Mutating an antibody Fv against a DUF1292 domain-containing protein

The target is a DUF1292 domain-containing protein from Enterococcaceae: MEETIFFNRGNALTSTVDQEELMKKVQIEKDKRGLDNKLVVVQDNSGEYLLFDFSDADSENDQATEFQVKQVIKNEESSE

The starting Fv, numbered sequentially along each chain, is: VH: EVQLQQSGPVLVKPGASVKISCKASGYEFELYVMHWVRQSNGKSLEWIGRIGPAKDKTSYKHNFKDKASLTVDKSSSTAYMELHSLTSEDSAVYYCARGVFNYWGQGTTLTVSS VL: QAVVTQESALTTSPGETVTLTCRSSTGAVTTSNRANWVQEKPDHLFTGLIAGTSSRVPGVPARFSGSLIGDKAALTITGAQTEDEAIYFCALLINDLQVFGGGTKLTVL

In silico complex, binder last:
């Protein structure tokens, strides 16, 4: 079930129309971030996929635009 | 399923402060802002402010910036609103609501009476 | 200070199409105002219907739709039902703050 969310497009970590390319870039970003990997994949009305950090959600300025949430990416915190 | 469970009704005297909680479940707490809204006289809604849990970023309607303080506890997925210097004019039902106002708490009735 | 204005009350009948509007004192409503529509049913039951002008919240019946009509945001109920009798609020993002309208009491007779 897709939910509406707003992001400033300029904060996207990556974007592509190719879902396979997106998932490769998601994996690269996960590997770079390790335990603090709080990412979300969204899609715009044209079908483009974008990757955002949770902290960029619901920007307060009117540059933010509407997306649909496709997948939440969150690593479990390691506490060994 | 998304749920927002608020703390119970409060009866206090003028001048008091109170802290209302809103415990979230069923979603990633840090992904969505939390709004606070009050309903006075059973009809009108007033937006009080919002907090973005990831960075603790707050925004308030001007008339509430000295009345309300919004915080979150990420470890318990709980949002809080503290209300200060209460008067009878603050008697209302207070709600938390998530993101694009798609999910709402059940409301917390605040009664300020001498 | 921005004011958001809605009809105070509307009456319709089962099966009819009804449109509720949401006007801003600061100018024409656009998608940048992110109109959100919320339904209040008895005993303070609030549920979201429409997000960001036209996106139906998951689980909301297809008879509810959101749009821009002229300078206003609009909520249209196509084929109103008796259970749609409720109060409907819009919220607009104006200068980075949320502003609620006064609510429309919809009666379905």

All structures and changes in binding described here are computed predictions, and none has been checked by experiment.

Mutant 1 changes the starting design, our first template, by heavy-chain G99R+N102K and light-chain P58Y+D96Q. G99 has no lasting contact, N102 hydrogen-bonds to target E3, P58 rests on target M1, and D96 grazes target E60, N61 and D62. Predicted binding is sharply reduced. R99 reaches target T4, I5 and F6, and K102 pairs with target E3, but heavy-chain V100 loses target F6 and light-chain A51 loses target T4. The bulky arginine may displace its neighbors.

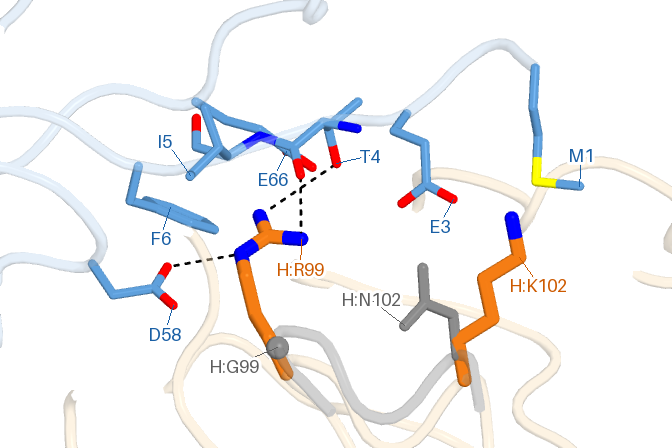
Heavy-chain G99R+N102K near target E3, T4, I5 and F6, with old side chains gray, new ones orange and target residues blue. Only one of the repeated predictions is pictured each time, with dashes for its possible hydrogen bonds; the discussion ignores those that don't recur across predictions.

Mutant 2 is light-chain R34S+G52L. R34 lies against target F6 and hydrogen-bonds to the target S59 backbone, while G52 skims target F6 and E66. Computed binding goes far down, and no reliable complex emerges. Serine may be too short to replace arginine, or leucine too large for the glycine's space.

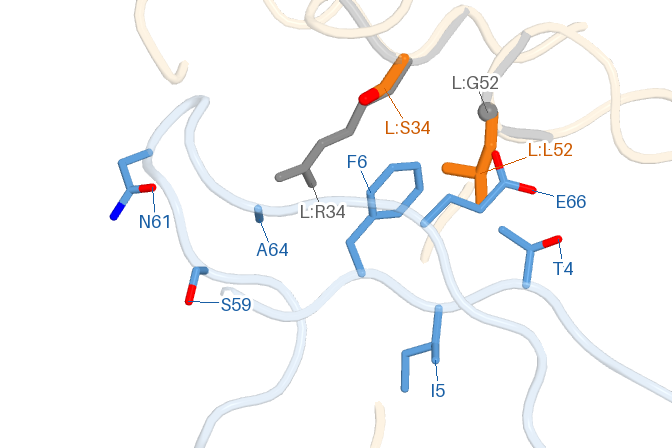
Light-chain R34S+G52L overlaid on the template's pose, near target F6, S59 and E66.

Mutant 3 combines heavy-chain E28N with light-chain G52S+D96Y. E28 touches target F54 and V72 and forms a salt bridge with target K74; the other two are marginal contacts. The set is computed to be unfavorable. S52 bonds to target E66 and Y96 meets target E60 and N61, but N28 keeps only target V72. Lost packing, here and at heavy-chain V33 and V100, may outweigh the gains.

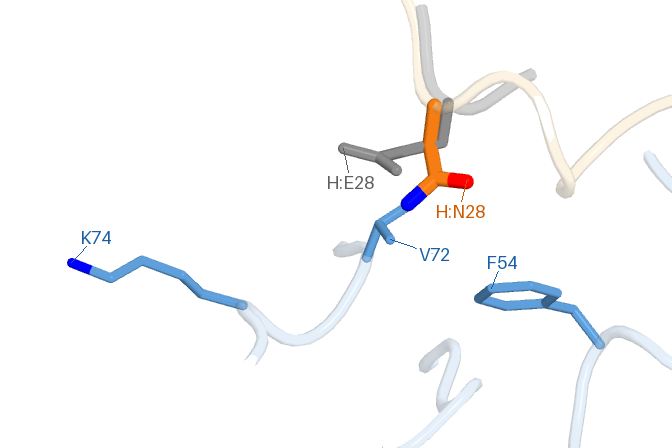
Heavy-chain E28N beside target F54, V72 and K74.

Mutant 4 carries heavy-chain V33P+K55S and light-chain R34I+D96N. V33 contacts target D58 and K55 contacts target S55, while R34 and D96 flank the target loop from S59 to D62. Predicted binding is greatly reduced. N96 reaches target N61, but both heavy-chain replacements make only faint contact. I34 still covers target F6 yet cannot hydrogen-bond to the loop, a plausible cost.

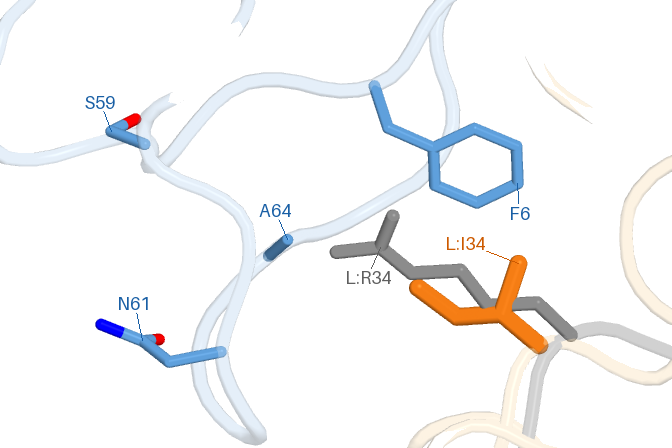
Light-chain R34I beside target F6, S59 and N61.

Mutant 5 is heavy-chain E28D+K57L with light-chain P58S. E28 spans target F54, V72 and K74, K57 has no persistent partner, and P58 touches target M1. The combination is computed to be highly unfavorable, with the binding position left uncertain. Aspartate keeps the charge but shortens the reach, which may matter, although any of these mutations could be responsible.

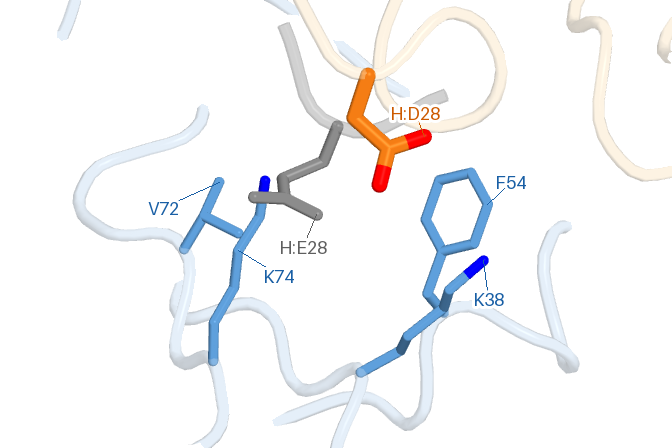
Heavy-chain E28D near target F54, V72 and K74.

Mutant 6 joins heavy-chain E30D+R98Y to light-chain S55R. E30 and R98 form salt bridges with target K38 and E3, respectively, and light-chain S55 hydrogen-bonds to target E66. Computed binding goes down. D30 keeps its bridge and R55 gains one with target E66, while Y98 offers target E3 a neutral hydrogen bond. Removing a positive charge beside that acid may be costly.

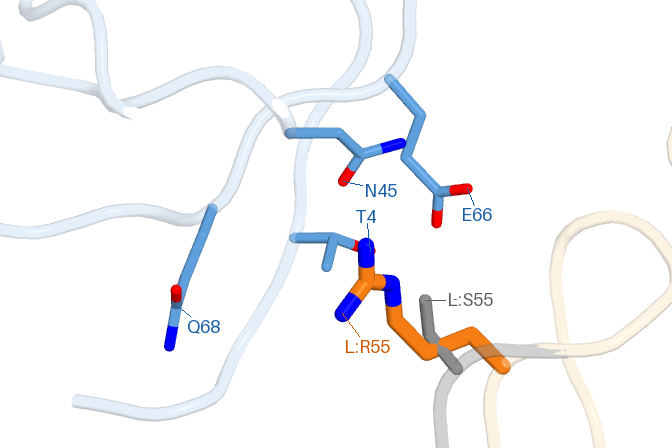
Light-chain S55R near target T4 and E66.

Mutant 7 has heavy-chain L31F and light-chain P58Y+D96R. L31 sits among target I5, V40 and F54, P58 meets target M1, and D96 borders the target loop. Predicted binding is much reduced, and the complex cannot be modelled with confidence. A rigid ring may overfill the hydrophobic site that leucine occupies, though its effect is not isolated.

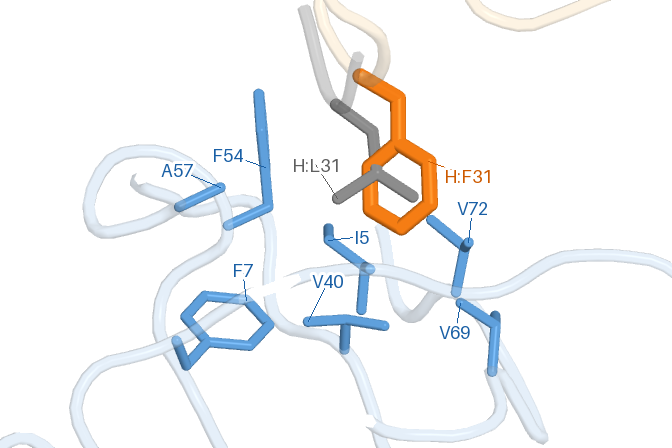
Heavy-chain L31F among target I5, V40 and F54.

Mutant 8 brings together heavy-chain E30Q+Y32I+S59D and light-chain S55D. E30 pairs with target K38, Y32 bonds to target E3 and leans on target I5, heavy-chain S59 has no regular partner, and light-chain S55 bonds to target E66. Computed binding goes down steeply, leaving no trustworthy pose. Isoleucine lacks tyrosine's hydroxyl, and D55 would probably repel target E66.

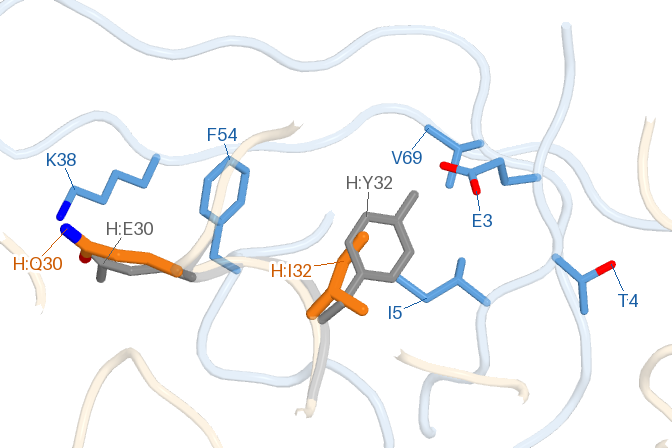
Heavy-chain Y32I+E30Q overlaid on the template's pose, near target E3, I5 and K38.

Mutant 9, heavy-chain E28Q+Y32K, alters the partner of target K74 and the ring between target E3 and I5. It is computed to be very unfavorable, and its placement is unresolved. Lysine could in principle pair with target E3, so charge alone may not replace the tyrosine's shape; E28Q may also contribute.

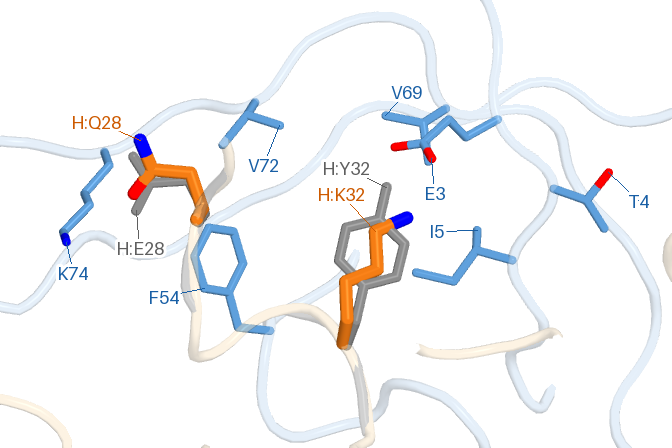
Heavy-chain E28Q+Y32K overlaid on the template's pose, near target E3, I5 and K74.

Mutant 10 is heavy-chain E28S+Y32M+R98Y with light-chain D96E. Y32 and R98 both engage target E3, E28 reaches target K74, and D96 brushes the target loop. Predicted binding is strongly reduced, again without a dependable complex. Stripping target E3 of both original partners at once is a likely liability.

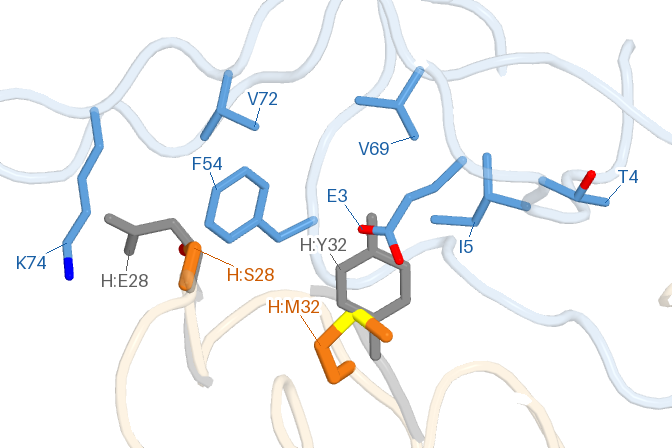
Heavy-chain Y32M+E28S overlaid on the template's pose, near target E3, I5 and K74.

Mutant 11 combines heavy-chain K55S+V100P with light-chain D96N. K55 lies against target S55, V100 against target F6, and D96 near target E60 and D62. Predicted binding is improved, and this mutant becomes the template. The new serine hydrogen-bonds to target D58, P100 retains target F6, and N96 bonds to the target E60 backbone. Heavy-chain Y103 replaces N102 at target E3. Neutral hydrogen-bond donors probably suit this acidic loop.

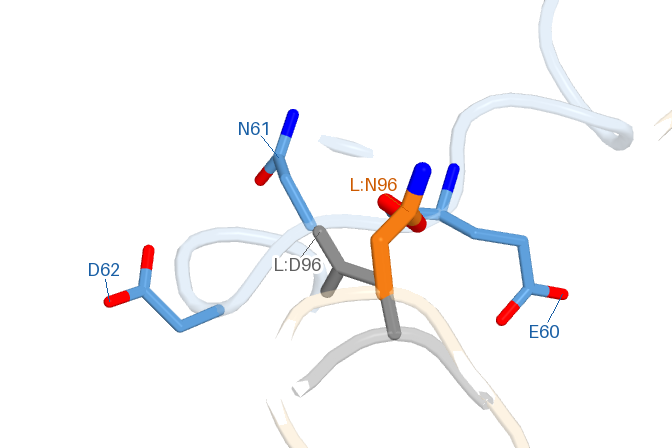
Light-chain D96N beside target E60, N61 and D62.

Mutant 12 adds heavy-chain E30L+V33P+K57Q and light-chain R34H. In the new template, E30 touches target F54 and pairs with target K38, V33 and K57 contact target D58, and R34 meets target F6 and the target N61 backbone. Computed binding goes up, so these mutations are carried forward. L30 keeps both neighbors without the salt bridge, while P33 and Q57 make little contact. H34 covers target F6 and bonds to target E60 and the target A64 backbone, so it may help by combining packing with hydrogen bonding. With V33P, K55S and D96N now all accepted, suspicion in mutant 4 falls on R34I, though the backgrounds differ.

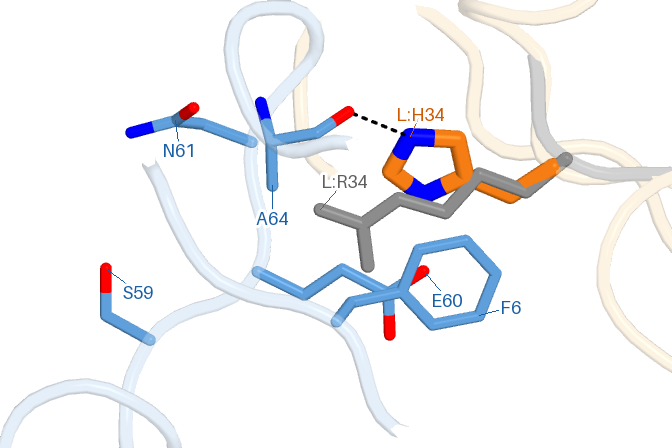
Light-chain R34H beside target F6, E60 and A64.

Mutant 13 is heavy-chain A54V+G99S. A54 touches target F54 and S55 and bonds through its backbone to target D58; G99 has no stable partner. The pair is computed to be favorable and enters the template. V54 keeps those contacts with more hydrophobic surface. S99 and heavy-chain H35 now bond to target E60, as light-chain H34 lets go of it. Serine seems to supply a donor without the bulk of the earlier arginine.

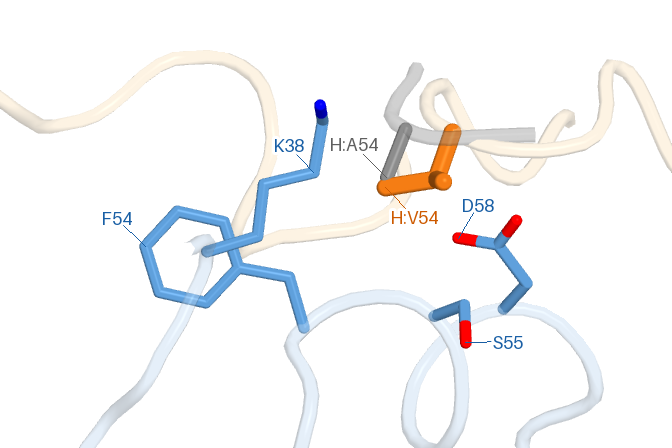
Heavy-chain A54V beside target F54, S55 and D58.

Mutant 14 pairs heavy-chain V54G with light-chain N96D. V54 rests on target F54 and S55, while N96 touches target N61 and bonds to the target D62 backbone. Predicted binding is severely reduced, with no credible pose. Glycine gives up side-chain packing and aspartate returns negative charge to an acidic loop; either could account for the result.

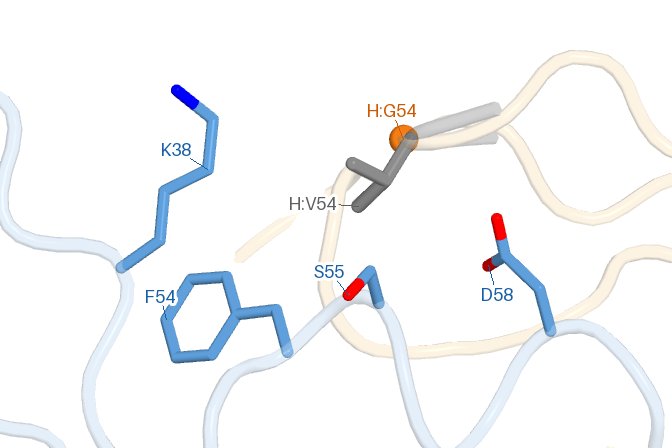
Heavy-chain V54G overlaid on the template's pose, near target F54, S55 and D58.

Mutant 15 carries heavy-chain L31M and light-chain S55F. L31 nestles among target I5, V40 and F54, and the serine bonds to target E66 and Q68. Computed binding goes down. M31 keeps the leucine's contacts and extends to target V69 and V72, while F55 lies against target T4 and E66 without hydrogen bonds. The added packing apparently fails to repay the lost polar contacts.

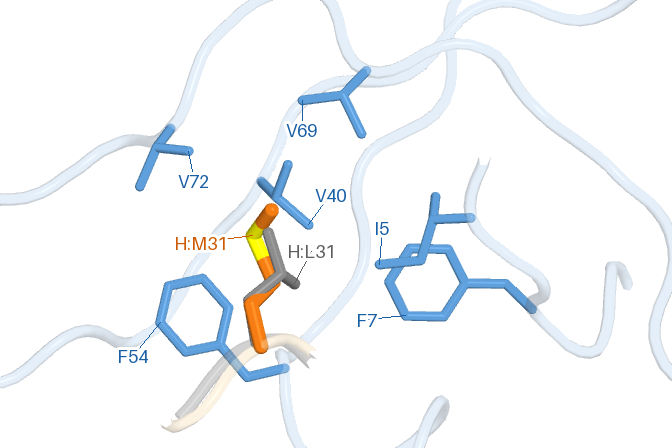
Heavy-chain L31M among target I5, V40, F54, V69 and V72.

Mutant 16 is heavy-chain P53R+S55W+D56T. P53 and D56 only skirt target D58, whereas the serine bonds to it through both side chain and backbone. The set is computed to be strongly unfavorable. W55 and T56 make no sustained contact, and heavy-chain R50 and Q57 lose target S59. The larger residues probably distort a loop that fitted closely around target D58.

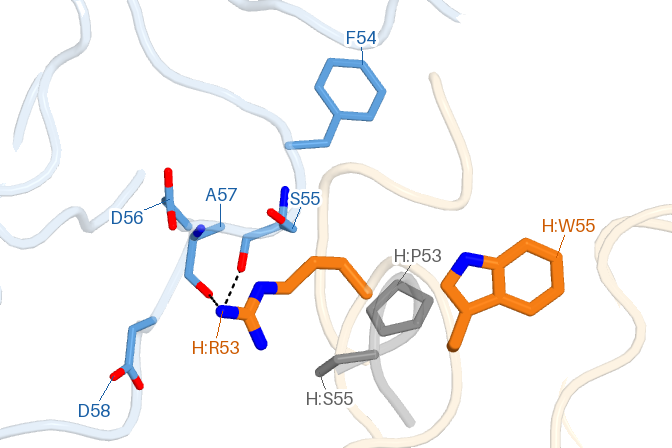
Heavy-chain S55W+P53R near target S55 and D58.

Mutant 17 combines heavy-chain S99D with light-chain S32D+G52R+S55N. S99 bonds to target E60, S32 grazes target D62, G52 skims target F6 and E66, and light-chain S55 bonds to target E66 and Q68. Predicted binding is markedly reduced. The pose shifts, and R52 bonds to the target loop's backbone, but D99 and D32 lie close to target E60 and D62. Repulsion between these acids is a likely cause, along with heavy-chain Y32 losing target E3.

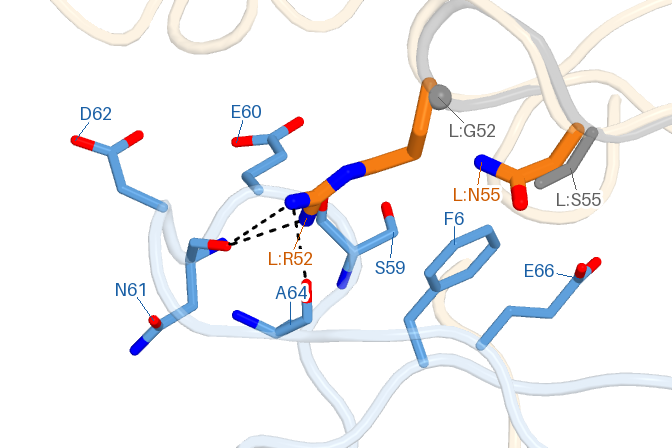
Light-chain G52R+S55N near target F6, S59 and E66, with the template overlaid on the new pose.

Mutant 18 has heavy-chain S55R and light-chain S32D+S55R. The heavy-chain serine bonds to target D58, light-chain S55 bonds to target E66 and Q68, and S32 lies at the edge of target D62. Computed binding goes far down. Light-chain R55 gains a salt bridge with target E66, but heavy-chain R55 holds target D58 only through its backbone, and heavy-chain H35 loses target E60. Long side chains may disturb the fit despite their complementary charge.

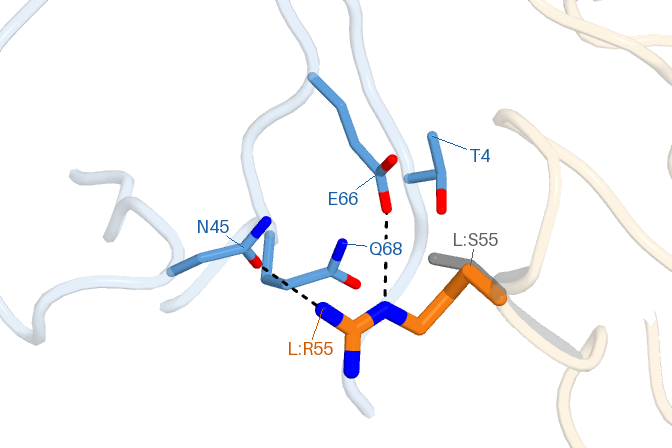
Light-chain S55R near target N45, E66 and Q68.

The best design is mutant 13, which carries heavy-chain E30L+V33P+A54V+K55S+K57Q+G99S+V100P and light-chain R34H+D96N. Its modelled interface is confident, and its predicted binding is greatly improved over the start.

Its sequence is: VH: EVQLQQSGPVLVKPGASVKISCKASGYEFLLYPMHWVRQSNGKSLEWIGRIGPVSDQTSYKHNFKDKASLTVDKSSSTAYMELHSLTSEDSAVYYCARSPFNYWGQGTTLTVSS VL: QAVVTQESALTTSPGETVTLTCRSSTGAVTTSNHANWVQEKPDHLFTGLIAGTSSRVPGVPARFSGSLIGDKAALTITGAQTEDEAIYFCALLINNLQVFGGGTKLTVL

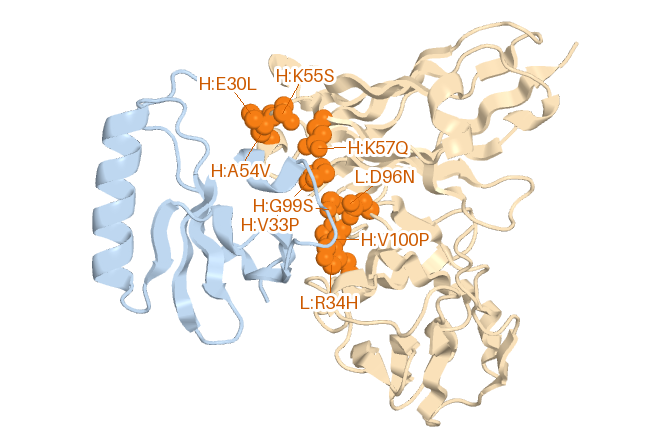
The final complex, with the target pale blue, the binder pale orange and side chains that differ from the start as orange spheres.

Because every mutant changes several residues, the preferences at single positions are inferences. The predictions favor aliphatic side chains against the hydrophobic patch of target I5, V40 and F54: leucine at heavy-chain 30 and 31 and valine at 54, with heavy-chain E28 retained alongside. Target E3 is best served by heavy-chain Y32, R98 and Y103. Target F6 takes a compact heavy-chain P100 and a light-chain H34 that can also hydrogen-bond.

Around the target's acids, the predictions favor small, neutral donors: heavy-chain S55 for target D58, heavy-chain H35 and S99 for target E60, light-chain N96 for the target D62 backbone, and light-chain S55 for target E66 and Q68. They disfavor new acids facing these residues, replacement of heavy-chain Y32, and bulky side chains at heavy-chain 55 and 99 or light-chain 52 and 55, even when these add contacts or a salt bridge.